Researcher: How can a small helical binder cover exposed aromatic and aliphatic side chains while satisfying the polar groups among them? That is the problem posed by this site on a morphogenetic protein from Dehalococcoides.

The target sequence is MSGEMVRATLKEKEEKTQTRRTRGLEKINSCPDDWELVAVFQDGLARFYNHVTGKELTIKCPYGGYGDRLWVKETFQTFRKDTAEEANNKFIAGQNLKSVNDLIEWGHMPSGHGELGVLYAADFGSWAYDIDSDLSPWRPSIFMPRWASRILLEITNIRIQRIQGITDEEAMAEGCPSERALDTDGKTILYSGYKPTFWFSELWDSIYAKRGHGWEKNDWVWVIEFKRVVTDITNPTPDGGNL

The starting binder is GEEERRKKRDLFLVFMWGAKKSVISFKKSLEEAGVDPKVAEILVENFDKMMLKMLIEFKKSLK

Co-folded model of the target and the binder:
């Protein structure tokens, strides 16, 4: 999940509650117009019918079903706590400071895995890419271990739709920025002069157009609806995955 | 070697974390002082830019 999408998920109000994914639908999306959705079930099974060939296909959602939990991977880096403490002590000594706690508050580091702490690129906004560093501080989200994840989601609904069927309200649930202005009658939501669905179509193309699966293909997607788990859950379910 | 590079990386990450926390703390101080939100936004943006410049110079000193 990108830093922008992570920040959208962590908001207290108007938070991101939906994500759209194509994993497992590749065969359907080779010819999306040939297929019809017959049914989708609470356990994450979806049945399709091809009205050109007469074939049926049942696909299990790789993310799970209703009630399953997903842990979120994001761009991160680990550090050794002993090295961090050594560095902090040298900084304090060099600045003639009287109190370590006033400079750096370690309470924001996750209670970690042994001697390791974790930092998340999403917390740094533009700094995450404005700092040209030979040290290359950030690791891709695909390498995040489960213990380093700070976001646990619970699936509240699984749907399937064609991507162009997304509504403005759903695009807001996907994380469209909420500082948009409404028109004077309150009927249109503007994202810097554009509709939320237009924002989503641009996001979609930024990810998928180079792979030949841009917005115009109108691919089938899993729509995963979720809520953030307020209480820390130590073990993901066996059928759960990650985002 | 590799251990020395990891120490430099960790040092930089800690300083980057501290700098970001300083920006957040500064913003909170302005809010608690009742500074006009529009003025506070400008001051925080300028402080953010200053801290970023400091971090870039600190990174150079680690080489």
């Amino acid at each position: 999940m990108s830093g922008e999408m992570v920040r959208a998920t962590l908001k207290e109000k108007e938070e991101k509650t939906q994500t759209r994914r194509t994993r497992g639908l590749e065969k359907i999306n080779s010819c999306p117009d040939d297929w019809e959705l017959v049914a989708v079930f609470q356990d994450g099974l979806a049945r399709f019918y091809n009205h050109v060939t007469g074939k049926e296909l049942t696909i299990k959602c790789p993310y799970g079903g209703y009630g399953d939990r997903l842990w979120v991977k994001e761009t991160f880096q680990t550090f050794r706590k002993d090295t961090a403490e050594e560095a902090n002590n040298k900084f304090i000594a060099g600045q003639n400071l009287k109190s370590v706690n006033d400079l750096i508050e370690w309470g924001h580091m996750p209670s970690g895995h042994g001697e390791l702490g974790v930092l998340y690129a999403a917390d740094f906004g533009s700094w995450a890419y404005d700092i040209d560093s030979d040290l290359s501080p950030w690791r891709p989200s695909i390498f995040m271990p489960r213990w380093a994840s700070r976001i646990l989601l619970e699936i509240t609904n699984i749907r399937i739709q064609r991507i162009q069927g997304i509504t403005d309200e759903e695009a807001m649930a996907e994380g469209c920025p909420s500082e948009r202005a409404l028109d004077t009658d309150g009927k249109t939501i503007l994202y810097s002069g554009y509709k939320p669905t237009f924002w989503f179509s641009e996001l979609w193309d930024s990810i998928y157009a180079k792979r030949g699966h841009g917005w115009e293909k109108n691919d089938w997607v899993w729509v995963i609806e979720f809520k953030r788990v307020v209480t820390d859950i130590t073990n993901p379910t066996p059928d759960g995955g990650n985002l | 070697g590799e251990e020395e590079r990891r120490k430099k990386r960790d040092l930089f990450l800690v300083f980057m974390w501290g700098a970001k926390k300083s920006v957040i703390s500064f913003k909170k101080s302005l809010e608690e002082a009742g500074v006009d939100p529009k003025v506070a936004e400008i001051l925080v943006e300028n402080f953010d830019k200053m801290m970023l410049k400091m971090l870039i110079e600190f990174k150079k000193s680690l080489k």

Modeller: The structures and outcomes here are all computed, with no measured affinities behind them. The binder has two helices and ends at residue 63, so every higher number belongs to the target. Its first helix runs from the target's Gln77 and Pro137 toward Phe124 and Trp127, and its second also meets Trp127.

Researcher: What does Leu13Phe/Ala19Ser/Lys59Glu/Lys63Arg do?

Modeller: It is predicted to bind far worse, so the starting design remains the current lead. Leu13 originally sits against Gln77, Leu119 and Pro137, Ala19 touches Trp127, and Lys59 hydrogen-bonds to the Asp132 backbone. Crowding at 13 or charge reversal at 59 could be responsible, but the variant has no reliable placement to examine.

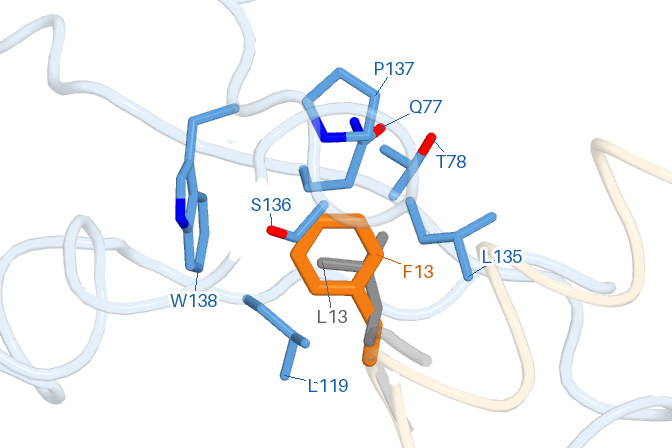
Leu13Phe near Gln77, Leu119 and Pro137, with the old side chain gray, the new one orange and target residues blue. Here and below, any dashes link polar atoms that lie close in one sampled model; the description keeps to bonds found in a majority of the models.

Researcher: And Lys21Gln, in the first helix?

Modeller: That ranks higher and becomes the current lead. Neither side chain keeps a steady hold on the target. The binder's Val14 gains contact with Phe79, but how removing this charge helps is unclear.

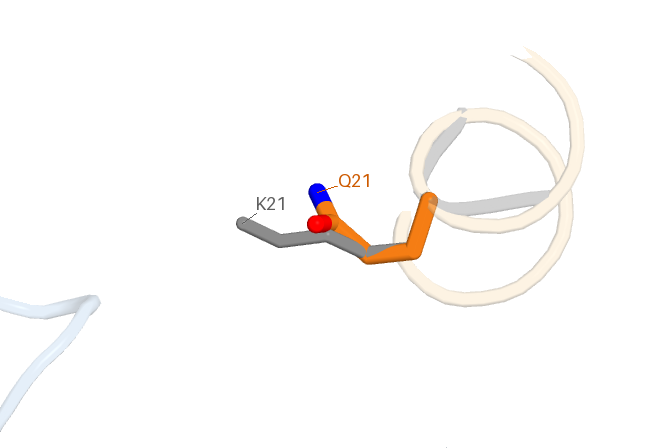
Lys21Gln, with the old binder overlaid on the new pose and no target residue close enough to draw.

Researcher: How does Asp48Phe fare, in the second helix?

Modeller: Predicted affinity is much lower. Aspartate accepts a hydrogen bond from the target's Trp127, whereas phenylalanine can only lean against it. Ala19 and Val23 also lose Trp127, and Trp17 loses Phe124, suggesting that the polar bond helps position both helices.

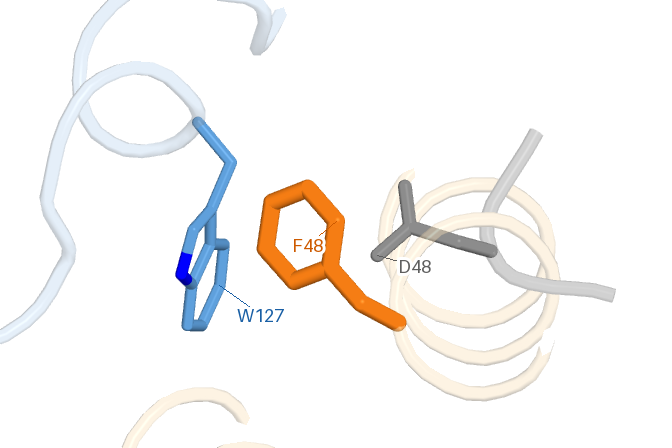
Asp48Phe beside the target's Trp127.

Researcher: What about Phe15Gln/Trp17Tyr/Val39Ile/Leu52Phe?

Modeller: Predicted binding is about the same, and the current lead stays. Gln15 keeps Phe91 but gives up Ile92, while Tyr17 adds His108 and Met109 to its neighbours. Phe52 covers the same patch as leucine, and position 39 stays off the interface. Gains and losses may cancel.

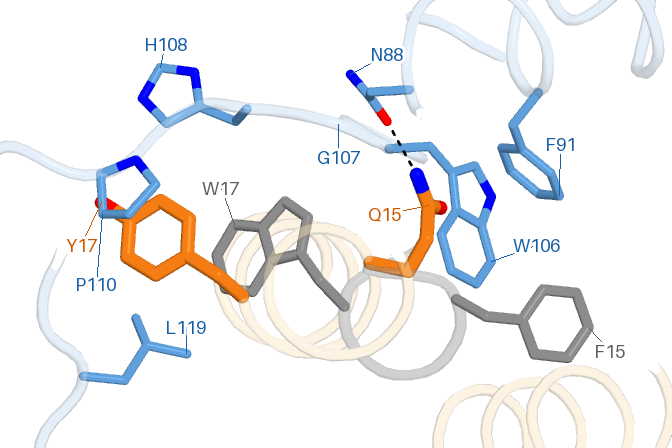
Trp17Tyr and Phe15Gln near the target's Phe91, His108 and Leu119.

Researcher: And Leu11Phe/Trp17Tyr/Lys20Leu/Leu52Met?

Modeller: The modelled interface deteriorates. Position 11 trades the target's Phe91 for Glu86 and Lys90, charged neighbours that may suit a phenyl ring less well. Tyr17 adds Trp106, and positions 20 and 52 keep their partners. No single substitution can be blamed.

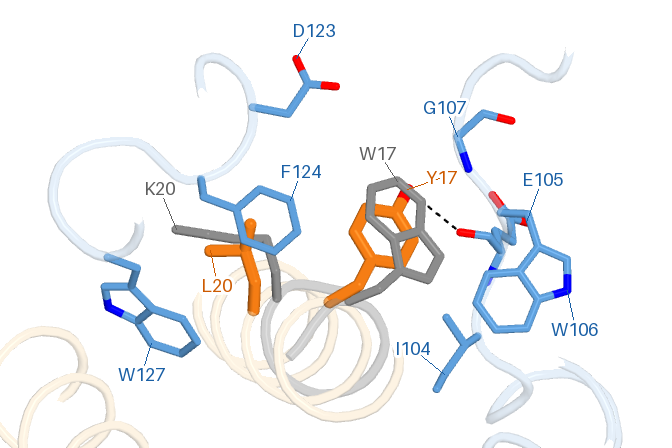
Trp17Tyr and Lys20Leu near the target's Trp106, Phe124 and Trp127.

Researcher: What happens with Leu13Tyr/Met16Val/Trp17Asp/Gly18Leu?

Modeller: It ranks far lower. Tyr13 gains a hydrogen bond to the Pro137 backbone and Leu18 grazes Asn88, but the shorter Val16 loses Trp138 and Asp17 loses Phe124. Arg9 also lets go of Gln77 and Thr78. The lost hydrophobic cover plausibly outweighs the gains.

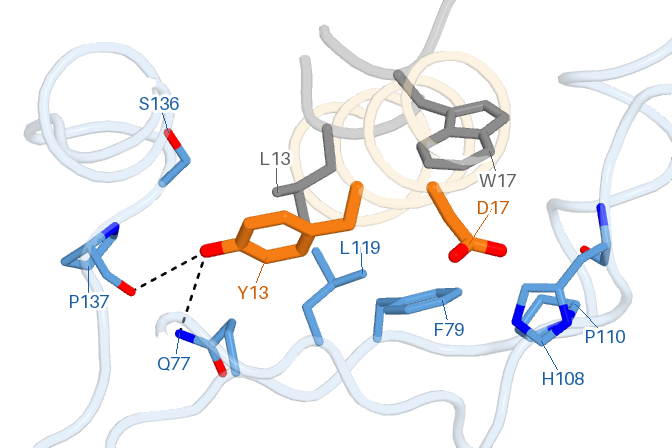
Leu13Tyr and Trp17Asp near the target's Gln77, Leu119 and Pro137.

Researcher: And Met16Glu alone?

Modeller: Predicted binding is much weaker. Methionine lies among the target's Phe124, Ile131 and Trp138, and with glutamate no dependable pose emerges. The likely cost is burying a carboxylate in a nonpolar pocket with nothing to balance its charge.

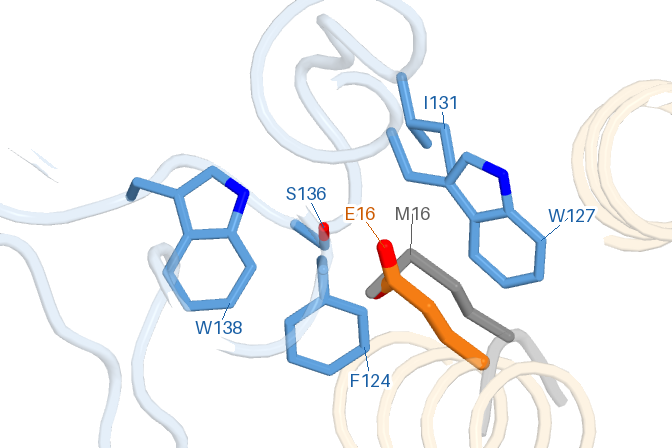
Met16Glu among the target's Phe124, Ile131 and Trp138.

Researcher: How about Leu13Val/Met16Ile/Trp17Met/Leu62Phe?

Modeller: This is predicted to bind far worse. Leu62 has no lasting target contact, but the other original residues together cover Leu119, Phe124 and Trp138. Valine and isoleucine branch near the backbone and have less reach, while methionine lacks tryptophan's broad face. Those explanations are tentative because the variant's placement is uncertain.

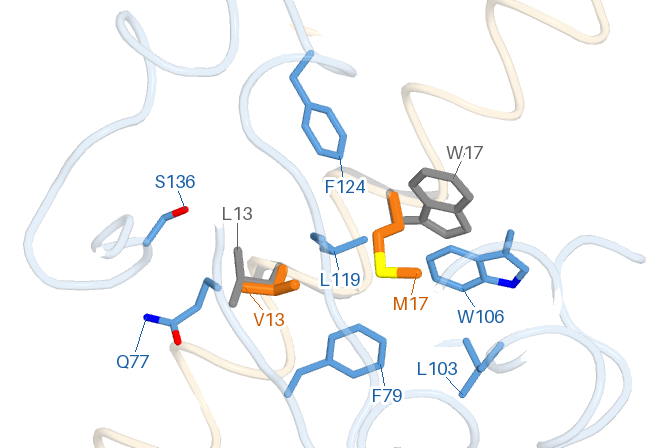
Trp17Met and Leu13Val overlaid on the earlier pose, near the target's Gln77, Leu119 and Phe124.

Researcher: What comes of Phe15Tyr/Gly18Phe/Ala19Asn/Leu52Phe?

Modeller: The modelled interface improves, making this the current lead. Phe18 reaches the target's Phe91, where glycine had no side chain to offer. Tyr15 keeps Phe91 but loses Ile92, Asn19 stays on Trp127, and Phe52 retains Trp127, Asp130 and Ile131. Phe12 also gains Pro137. The added aromatic surface at 18 may help, though its effect is not isolated.

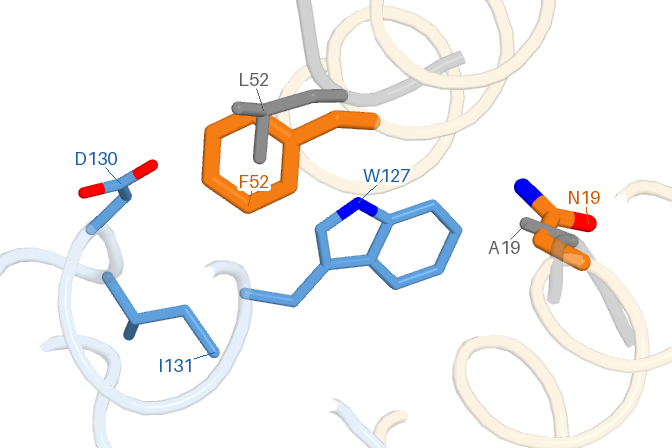
Leu52Phe and Ala19Asn beside the target's Trp127, Asp130 and Ile131.

Researcher: And Val14Ala?

Modeller: Predicted affinity is lower. Valine spans Ala84 and Ala87 on a target helix, while alanine reaches only Ala84. Such small target side chains probably leave a hollow that the binder needs to fill.

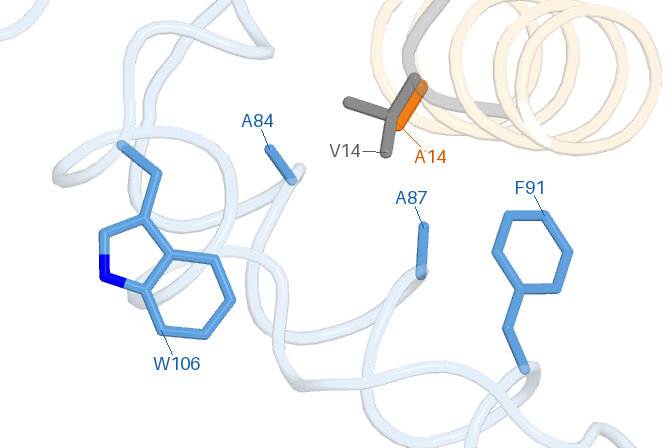
Val14Ala facing the target's Ala84 and Ala87.

Researcher: What does Ser25Asn/Met51Lys/Met54Gln/Leu55Ile do?

Modeller: Predicted binding is stronger, and it becomes the current lead. Positions 25 and 54 stay clear of the target, while Lys51 and Ile55 touch Trp127 as their predecessors do. Lysine's methylene chain can rest on a ring much like methionine. Elsewhere, Lys20 gains a hydrogen bond to the Phe124 backbone, Phe18 reaches Ser99 and Ile56 meets Leu135, although Met16 loses Trp127. This suggests a subtle reseating, with the credit unassigned.

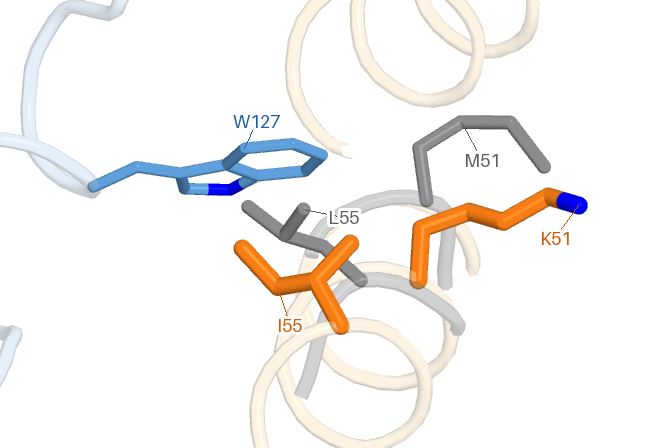
Met51Lys and Leu55Ile beside the target's Trp127.

Researcher: And Arg9Phe/Leu11Met/Phe18Trp/Lys63Tyr?

Modeller: It ranks much lower. Phe9 keeps Gln77 and Pro137 but loses arginine's hydrogen bond to the Thr78 backbone. Met11 only brushes Ala87 and Phe91, Trp18 exchanges Ser99 and Val100 for other neighbours, and position 63 stays free. New salt bridges to Arg80 and a bond from Trp18 to the Phe91 backbone apparently fail to compensate.

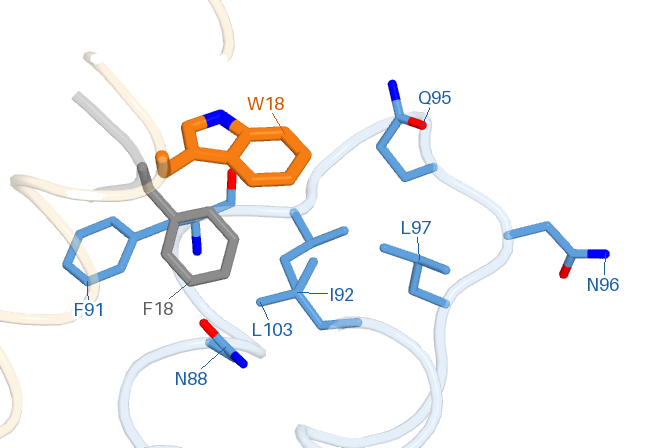
Phe18Trp near the target's Phe91, Ile92, Gln95 and Leu103.

Researcher: What about Arg9Trp by itself?

Modeller: Predicted affinity is far lower. Tryptophan rests on Ser136 and Pro137, abandoning Gln77 and the Thr78 hydrogen bond, while Leu13 loses Trp138. Both aromatic replacements at 9 lack that bond, so arginine's long, polar reach seems to matter more than bulk.

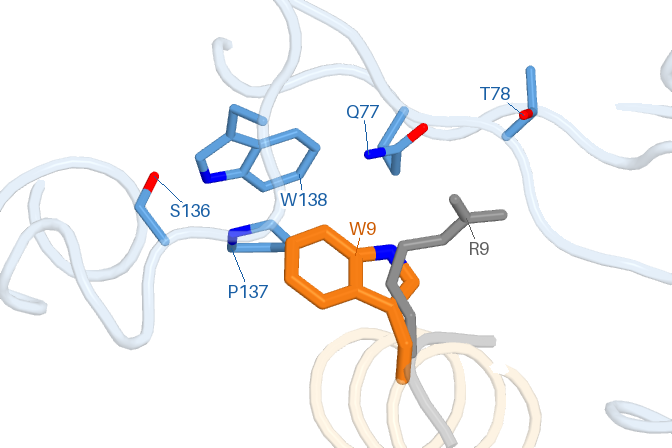
Arg9Trp near the target's Gln77, Thr78, Ser136 and Pro137.

Researcher: How does Phe12Tyr/Met16Leu/Trp17Tyr/Ile56Val fare?

Modeller: The modelled interface deteriorates sharply. Tyr12 keeps Pro137, but Leu16 swaps Ile131 for Trp127, Tyr17 loses Asp102 and Phe124, and Val56 falls short of Leu135. Reduced hydrophobic coverage is a plausible cause. Tyr17 also appears in the variant with an unchanged ranking, so it need not be the culprit.

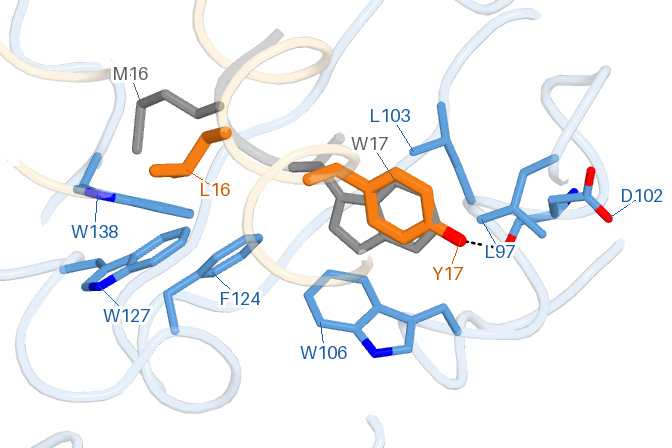
Trp17Tyr and Met16Leu near the target's Trp106, Phe124, Trp127 and Trp138.

Researcher: And Ile55Arg?

Modeller: That is predicted to bind much worse. Arginine still touches the target's Trp127, but the binder shifts and Asp48 loses its contact and hydrogen bond there. A long, charged side chain seems to disrupt a spot that accommodates leucine or isoleucine.

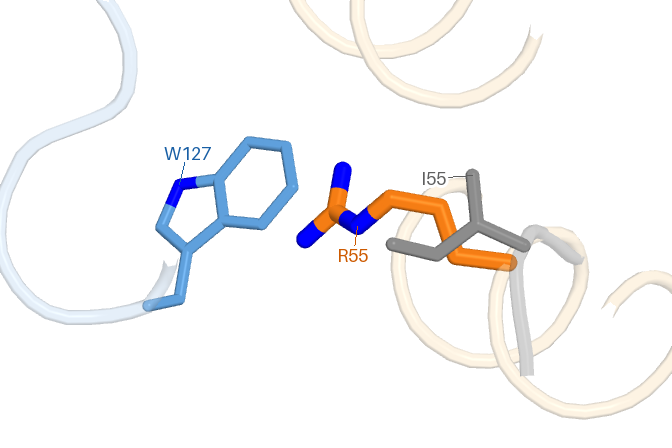
Ile55Arg beside the target's Trp127, with the old binder overlaid on the new pose.

Researcher: What happens with Phe12Ile/Phe18Thr/Lys20Val/Phe52Gly?

Modeller: Predicted binding is far weaker. The substitutions remove the rings that meet Pro137, Ile92 and Trp127, along with the lysine bonded to Phe124. Glycine may also loosen the second helix. With no convincing pose, these effects cannot be separated.

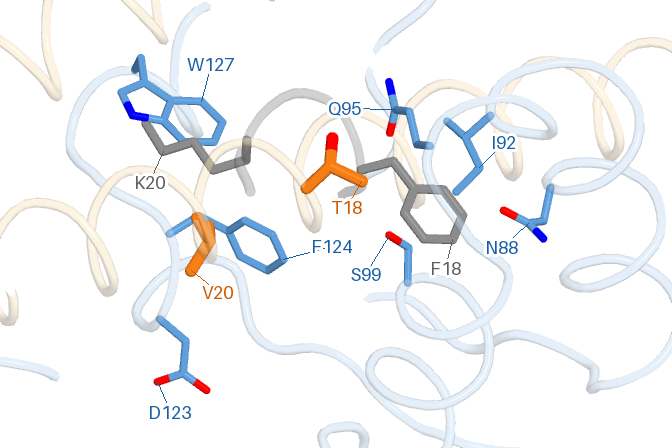
Phe18Thr and Lys20Val near the target's Ile92, Ser99, Phe124 and Trp127.

Researcher: Which design comes out best overall?

Modeller: The one carrying Phe15Tyr/Gly18Phe/Ala19Asn/Lys21Gln/Ser25Asn/Met51Lys/Leu52Phe/Met54Gln/Leu55Ile. It ranks far above the start, with a confidently predicted interface.

Its sequence is GEEERRKKRDLFLVYMWFNKQSVINFKKSLEEAGVDPKVAEILVENFDKMKFKQIIEFKKSLK

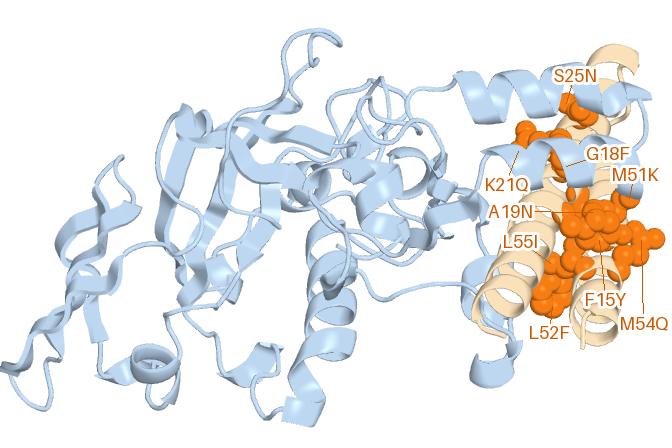
The final complex, with the target pale blue, the binder pale orange and side chains that differ from the start as orange spheres.

Researcher: So what does this target want from a binder?

Modeller: The predictions favor a hydrophobic face held by well-placed polar groups. On the binder, single substitutions support Arg9 bonding to the Thr78 backbone, Asp48 bonding to Trp127, valine at 14 filling the space over Ala84 and Ala87, and nonpolar residues at 16 and 55. Met16 appears well suited to the Phe124, Ile131 and Trp138 pocket.

Grouped substitutions give softer support for leucine at 13, aromatics at 17, 18 and 52, and Lys20 beside Phe124. The predictions argue against charge at 16 or 55, shrinking the side chains along the hydrophobic face, and trading the hydrogen bonds at 9 or 48 for aromatic bulk.